Interviewer: The target is a (S)-ureidoglycine aminohydrolase cupin domain-containing protein from Hyphomicrobiales, possibly just one domain of it.

Target sequence: MTGIVRIDTSPLDRVADPIDPAKVLAGAPVTGTRPATEDDARGFYTGVWESAPGTWSVDYAEDELCVILVGRLRLTSEAGHAEEFSAGQSFVIPRGFRGTWETIEPVRKIYAILTA

Starting minibinder sequence: NNPDEIGVSKLVLYKLRKQVRESENLAFIEYLYEDYHAKYEAAIAEGKRIPKKYLDLLEDAIEAYYRVKKKKEAEQ

How does this design sit?

Designer: Every structure and outcome here is a model's prediction, plausible but unverified by experiment. The binder's first helix lies against the target's strands. Binder Ser9 and the backbones of Lys10 and Leu11 hydrogen-bond to target Glu38. Leu11 nestles against target Tyr45, Tyr111 and Ile113, while binder Val12 meets target Thr33 and binder Tyr14 reaches target Glu62 and Thr115.

Further along, binder Ser23 and Asn25 hydrogen-bond to Asp20 in a target loop, and Phe28, on the second helix, rests on that loop's Asp20 and Pro21. From the third helix, Lys53 forms a salt bridge with target Asp40.

Interviewer: Rate the binder mutation Leu11Trp: helps, hurts or neutral?

Designer: Neutral, by prediction. Tryptophan keeps the backbone bond to target Glu38 and the packing against Tyr45, Tyr111 and Ile113, and also reaches Glu62. The patch seems to accept a larger hydrophobic group without rewarding it, so leucine stays.

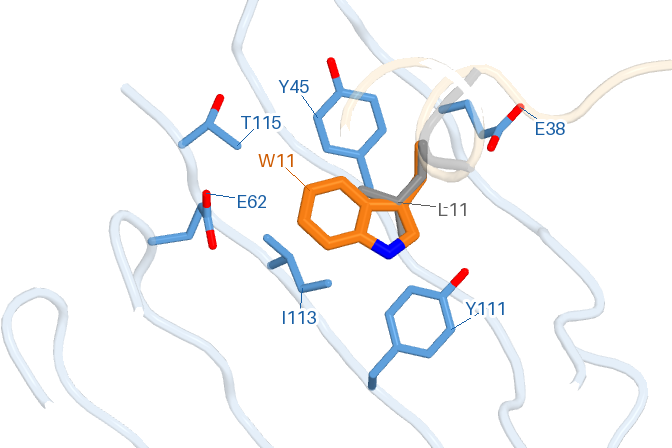
Leu11Trp near target Glu38, Tyr45, Tyr111 and Ile113, with the old side chain gray, the new one orange and target residues blue. Throughout, dashed lines are the polar contacts of just the one model drawn; the text goes by what most predictions agree on, which may be fewer bonds.

Interviewer: Characterise the binding outcome of Tyr14Trp.

Designer: Improved predicted binding. This first-helix position gives up its hydrogen bond to target Glu62 but still lies against Glu62 and Thr115. Binder Lys18 now bonds to the backbone of target Asp59 and leans on Ala61, and binder Lys39 no longer sits near the like-charged target Arg14. The broader ring may seat the helix better. This mutant becomes the working design.

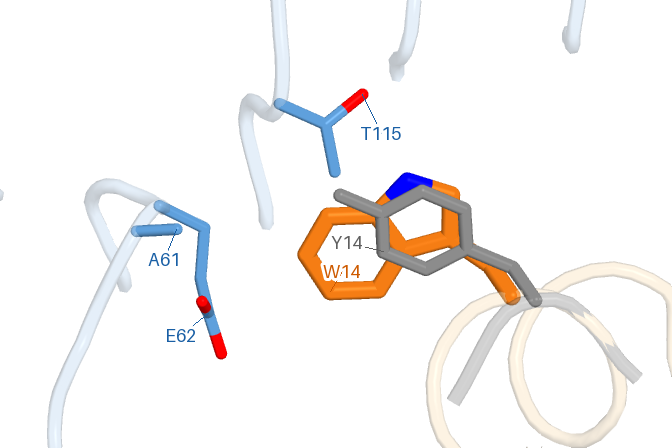
Tyr14Trp beside target Ala61, Glu62 and Thr115.

Interviewer: Does Lys10Ser compromise binding relative to the working design?

Designer: No, it is predicted to roughly match it. The backbone bond to target Glu38 survives, and serine exchanges lysine's packing against Glu38 and Asp40 for a hydrogen bond to Asp40. That looks like an even trade, and Lys10 remains.

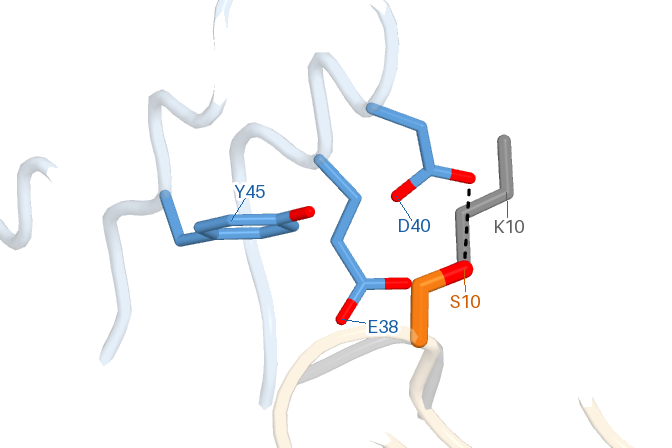
Lys10Ser with target Glu38, Asp40 and Tyr45.

Interviewer: How would you rate Phe28Trp?

Designer: It hurts, according to the model. Tryptophan touches target Asp20 and Pro21 just as phenylalanine does, so the added bulk finds no new partner. The contacts don't explain why it does worse. The mutation is set aside.

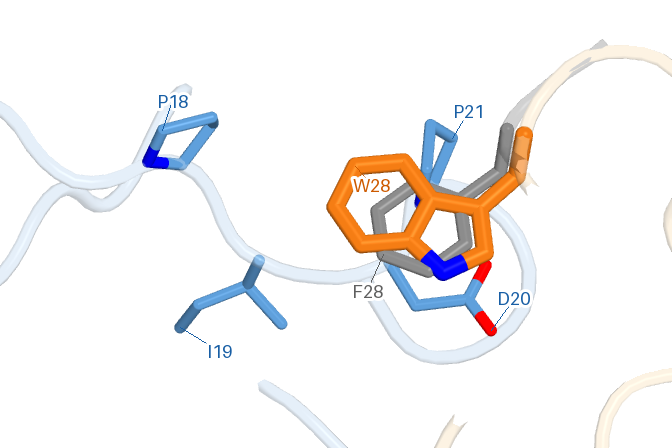
Phe28Trp by the target loop from Pro18 to Pro21.

Interviewer: What is the binding outcome of Asn25Ser together with Phe28Trp?

Designer: Binding is predicted to improve. In the binder's loop, Ser25 only grazes target Asp20, where asparagine made a hydrogen bond. Trp28 now spreads across target Pro18, Ile19, Asp20 and Pro21, and binder Tyr31 also meets Pro18, although binder Glu22 loses its salt bridge to target Lys23.

Since tryptophan alone fares worse, the smaller residue at 25 probably lets the ring settle along the loop, where prolines offer good surfaces for aromatics. Serine's effect by itself is unknown. Both mutations join the working design.

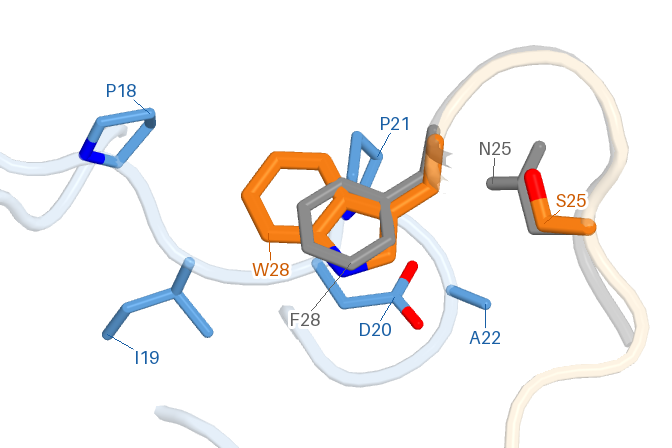
Asn25Ser and Phe28Trp alongside target Pro18, Ile19, Asp20, Pro21 and Ala22.

Interviewer: Does combining Lys10Ser with Ser25Asn compromise binding?

Designer: Yes, severely, in the prediction. Ser10 keeps the backbone bond to target Glu38 and adds a bond to Asp40. Asn25 merely brushes target Asp20 and Ala22, while binder Trp28 loses Pro18 and Ile19, and binder Val12 loses Thr33. Lys10Ser was neutral earlier, so I suspect asparagine disturbs the tryptophan's fit, though this pair cannot prove it. Neither is kept.

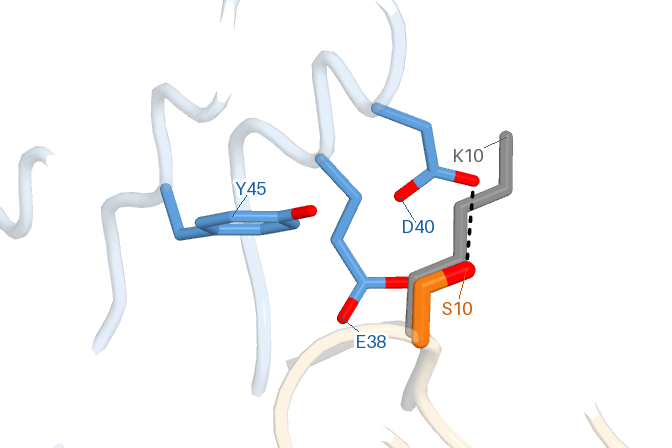
Lys10Ser in the double mutant, with target Glu38, Asp40 and Tyr45.

Interviewer: Rate Lys18Phe.

Designer: It hurts predicted binding badly. Phenylalanine still touches target Ala61, but it cannot donate the hydrogen bond that lysine makes to the Asp59 backbone. It also removes a positive charge from an acidic neighbourhood. Either loss could matter, and the working design keeps lysine.

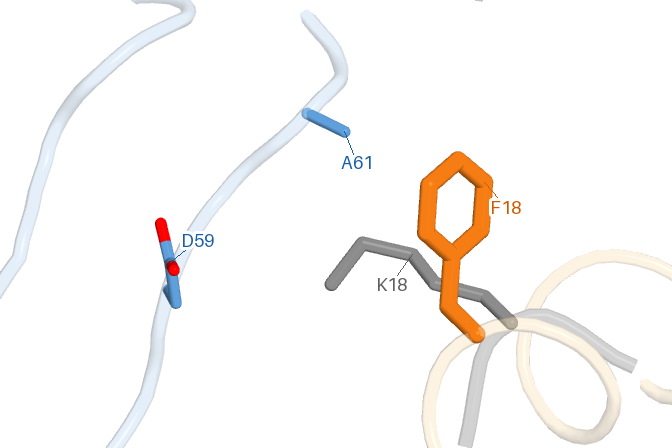
Lys18Phe next to target Asp59 and Ala61.

Interviewer: Characterise the outcome of Asp35Glu.

Designer: Improved binding is predicted. Neither residue makes lasting contact with the target from this second-helix position, so the contacts offer no explanation. Glutamate generally suits helices better than aspartate and might steady the one carrying Trp28 and Tyr31, but that is conjecture. Glu35 is carried forward.

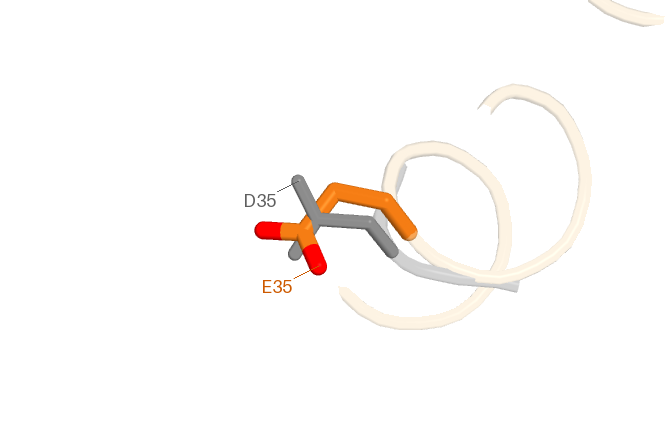
Asp35Glu, with no target residue close enough to be drawn.

Interviewer: Does Trp28Phe compromise binding relative to the working design?

Designer: Yes, the model expects weaker binding. The smaller ring holds target Ile19, Asp20 and Pro21 but loses Pro18. Binder Ser23 gains a hydrogen bond to Asp20, and binder Glu22 pairs with target Lys23, though binder Lys18 also comes near that positive charge. With Ser25 present, covering the loop seems worth more than these polar gains. Trp28 stays.

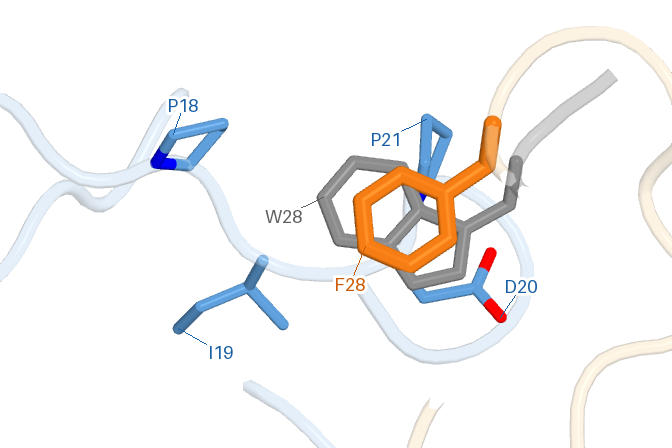
Trp28Phe against target Pro18, Ile19, Asp20 and Pro21.

Interviewer: Rate Lys18Arg with Trp28Phe: helps, hurts or neutral?

Designer: The pair is predicted to hurt. Arginine preserves lysine's contacts with target Asp59 and Ala61 and adds a salt bridge to Glu62. Phe28 again misses target Pro18, while binder Glu22 and Ser23 make the same polar gains. This resembles Trp28Phe alone, suggesting that arginine cannot make up for the smaller ring. Neither is adopted.

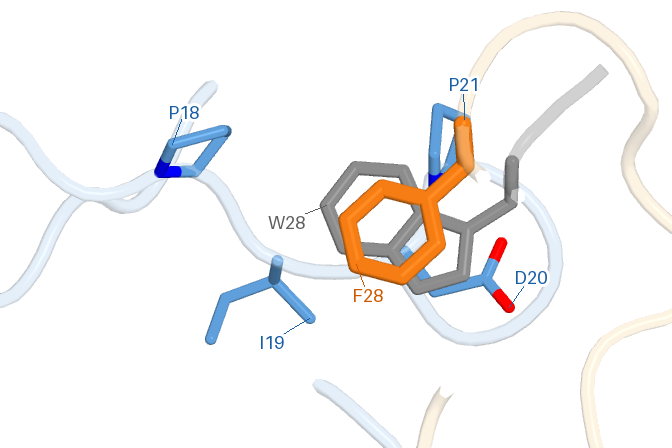
Trp28Phe in the double mutant, beside target Pro18 through Pro21.

Interviewer: What is the binding outcome of Lys18Arg alone?

Designer: Essentially unchanged predicted binding. Arginine keeps the bond to the target's Asp59 backbone and the contact with Ala61, this time forming a salt bridge with Asp59. Either long, positive hydrogen-bond donor appears to serve, and the extra bridge brings no clear benefit. Lysine remains.

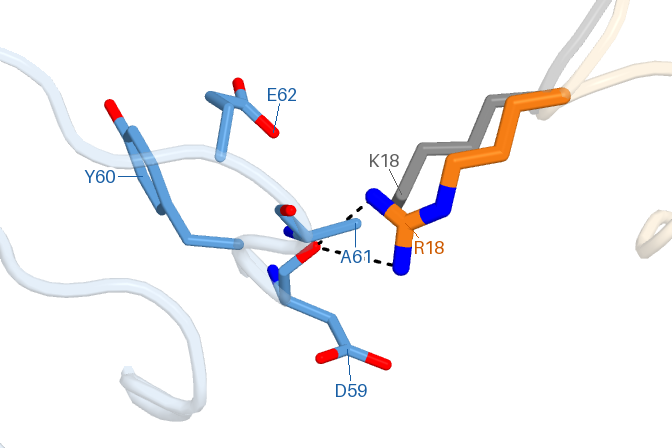
Lys18Arg among target Asp59, Tyr60, Ala61 and Glu62.

Interviewer: Does Leu11Phe compromise binding?

Designer: Yes, predicted binding falls. Phenylalanine retains leucine's contacts and adds packing against target Thr33, Pro35 and Glu38. Binder Glu22 even leaves the like-charged target Asp59 and pairs with Lys23. However, binder Val12 loses Thr33 and binder Lys18 loses Ala61. Size alone is an unlikely cause, since tryptophan was tolerated earlier; this ring may sit in a way that shifts the helix. Leu11 stays.

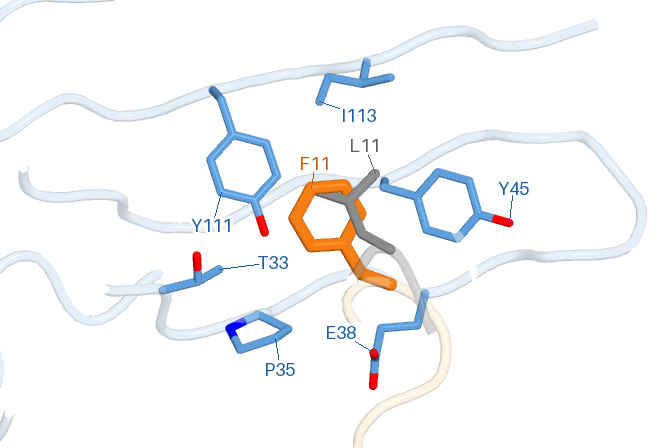
Leu11Phe with target Thr33, Pro35, Glu38, Tyr45, Tyr111 and Ile113.

Interviewer: Rate Tyr31Phe with Lys53Ala.

Designer: Together they hurt greatly, by prediction. Phe31 lacks the hydroxyl but still rests on target Pro18. Ala53 no longer reaches target Asp40, which lysine lies against in the working design, and binder Ser23 gains a bond to Asp20. Losing a long, positive side chain beside an aspartate is a plausible cause, but the two effects cannot be separated. Both are dropped.

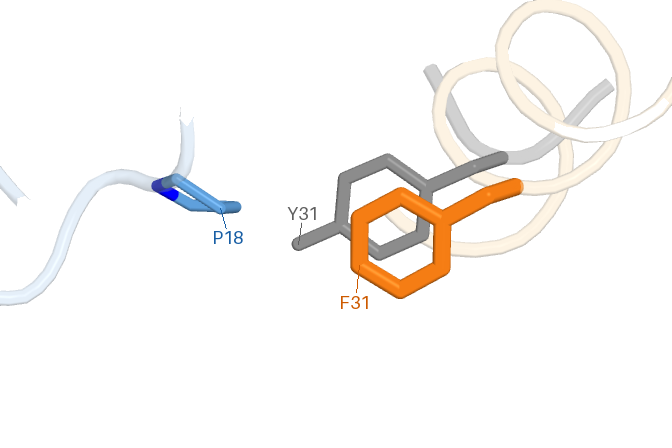
Tyr31Phe in the double mutant, next to target Pro18.

Interviewer: Characterise the binding outcome of Leu11Gln.

Designer: Predicted binding is severely impaired. The model cannot place this mutant reliably, so I can't describe new contacts. Leucine sits against target Tyr45, Tyr111 and Ile113, and a polar amide would presumably shed water there without finding good hydrogen-bond partners. The working design is unchanged.

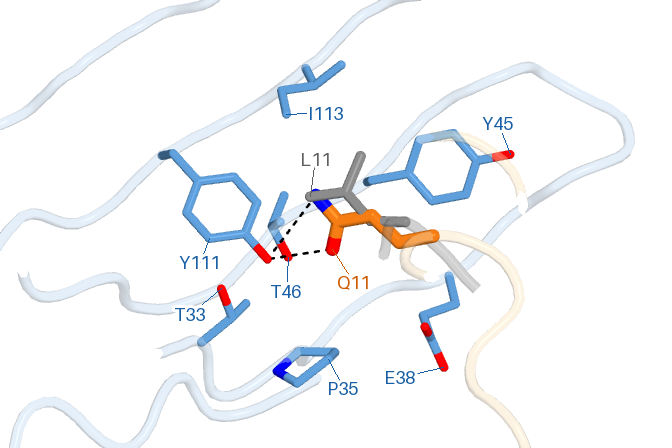
Leu11Gln near target Glu38, Tyr45, Tyr111 and Ile113.

Interviewer: Does Trp14Tyr compromise binding relative to the working design?

Designer: Yes, it is expected to bind less well. Tyrosine restores the hydrogen bond to target Glu62 and keeps the packing against Glu62 and Thr115. Binder Glu22 moves away from target Asp59, but binder Lys18 loses Ala61. Swaps in both directions thus favor tryptophan, perhaps because it helps position Lys18. Trp14 is retained.

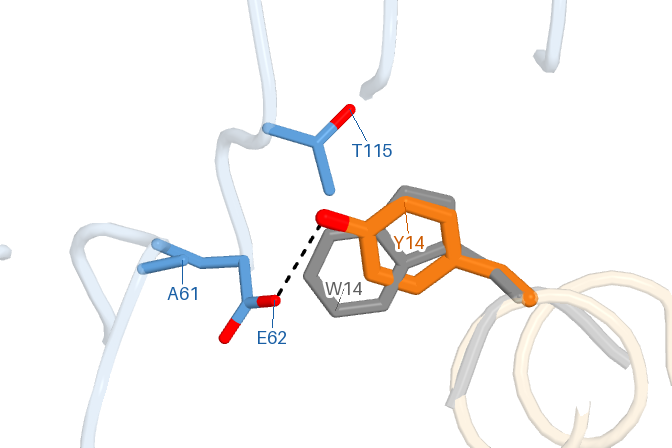
Trp14Tyr beside target Ala61, Glu62 and Thr115.

Interviewer: Rate Trp28Ser: helps, hurts or neutral?

Designer: It hurts sharply in the model. Serine scarcely reaches target Asp20, where tryptophan covers Pro18 through Pro21. Binder Tyr31 picks up Pro21 and binder Lys15 pairs with target Glu62, but the first helix suffers: Ser9 loses its bond to target Glu38, Val12 loses Thr33, and Trp14 loses Glu62. The large ring seems to hold the whole binder in position, and it stays.

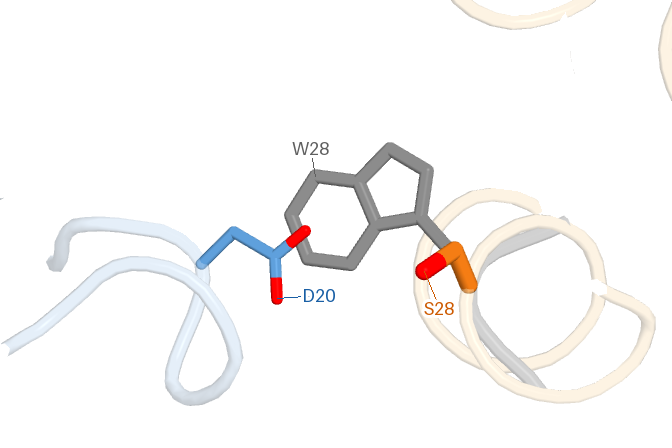
Trp28Ser near target Asp20, with the old binder laid onto the new pose.

Interviewer: What is the binding outcome of Ser23Asp?

Designer: Much weaker predicted binding, with no dependable placement on the target. In the working design, this binder loop serine just skims target Asp20. Aspartate would put one negative charge beside another, so repulsion is a reasonable guess. Ser23 is kept.

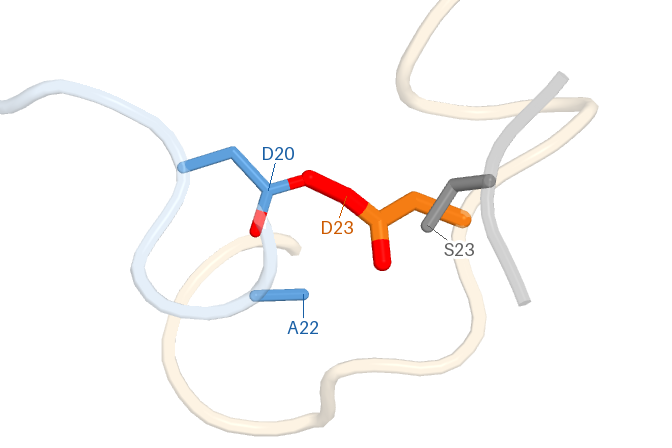
Ser23Asp near target Asp20 and Ala22.

Interviewer: Which design comes out best overall?

Designer: The one carrying Tyr14Trp, Asn25Ser, Phe28Trp and Asp35Glu. It is predicted to bind far better than the start, and its interface is modelled with confidence.

Final sequence: NNPDEIGVSKLVLWKLRKQVRESESLAWIEYLYEEYHAKYEAAIAEGKRIPKKYLDLLEDAIEAYYRVKKKKEAEQ

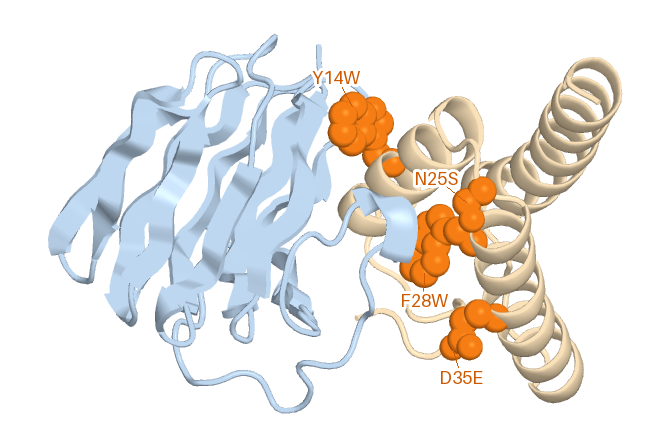
The final complex, with the target pale blue, the binder pale orange and side chains that differ from the start as orange spheres.

Interviewer: What does this target want from a binder?

Designer: The predictions favor hydrophobic anchors at separate sites. Binder position 11 needs a hydrophobic side chain against target Tyr45, Tyr111 and Ile113, beside the hydrogen bonds from binder residues 9 to 11 to target Glu38. Leucine suffices, tryptophan is tolerated, and phenylalanine does worse. Position 14 prefers tryptophan against target Glu62 and Thr115. Position 28 prefers tryptophan across the target's Pro18 to Pro21 loop, provided serine rather than asparagine occupies position 25.

Around those anchors, the predictions favor lysine or arginine at binder position 18, by target Asp59, and glutamate over aspartate at 35, away from the interface. Position 10 can take serine, at least as a lone change. Tyr31 and Lys53 are best retained, since changing both is costly.

They argue against glutamine at 11, phenylalanine at 18, a small side chain at 28, and aspartate at 23 beside target Asp20. An added hydrogen bond or salt bridge is no guarantee of better predicted binding, especially when packing is lost to gain it.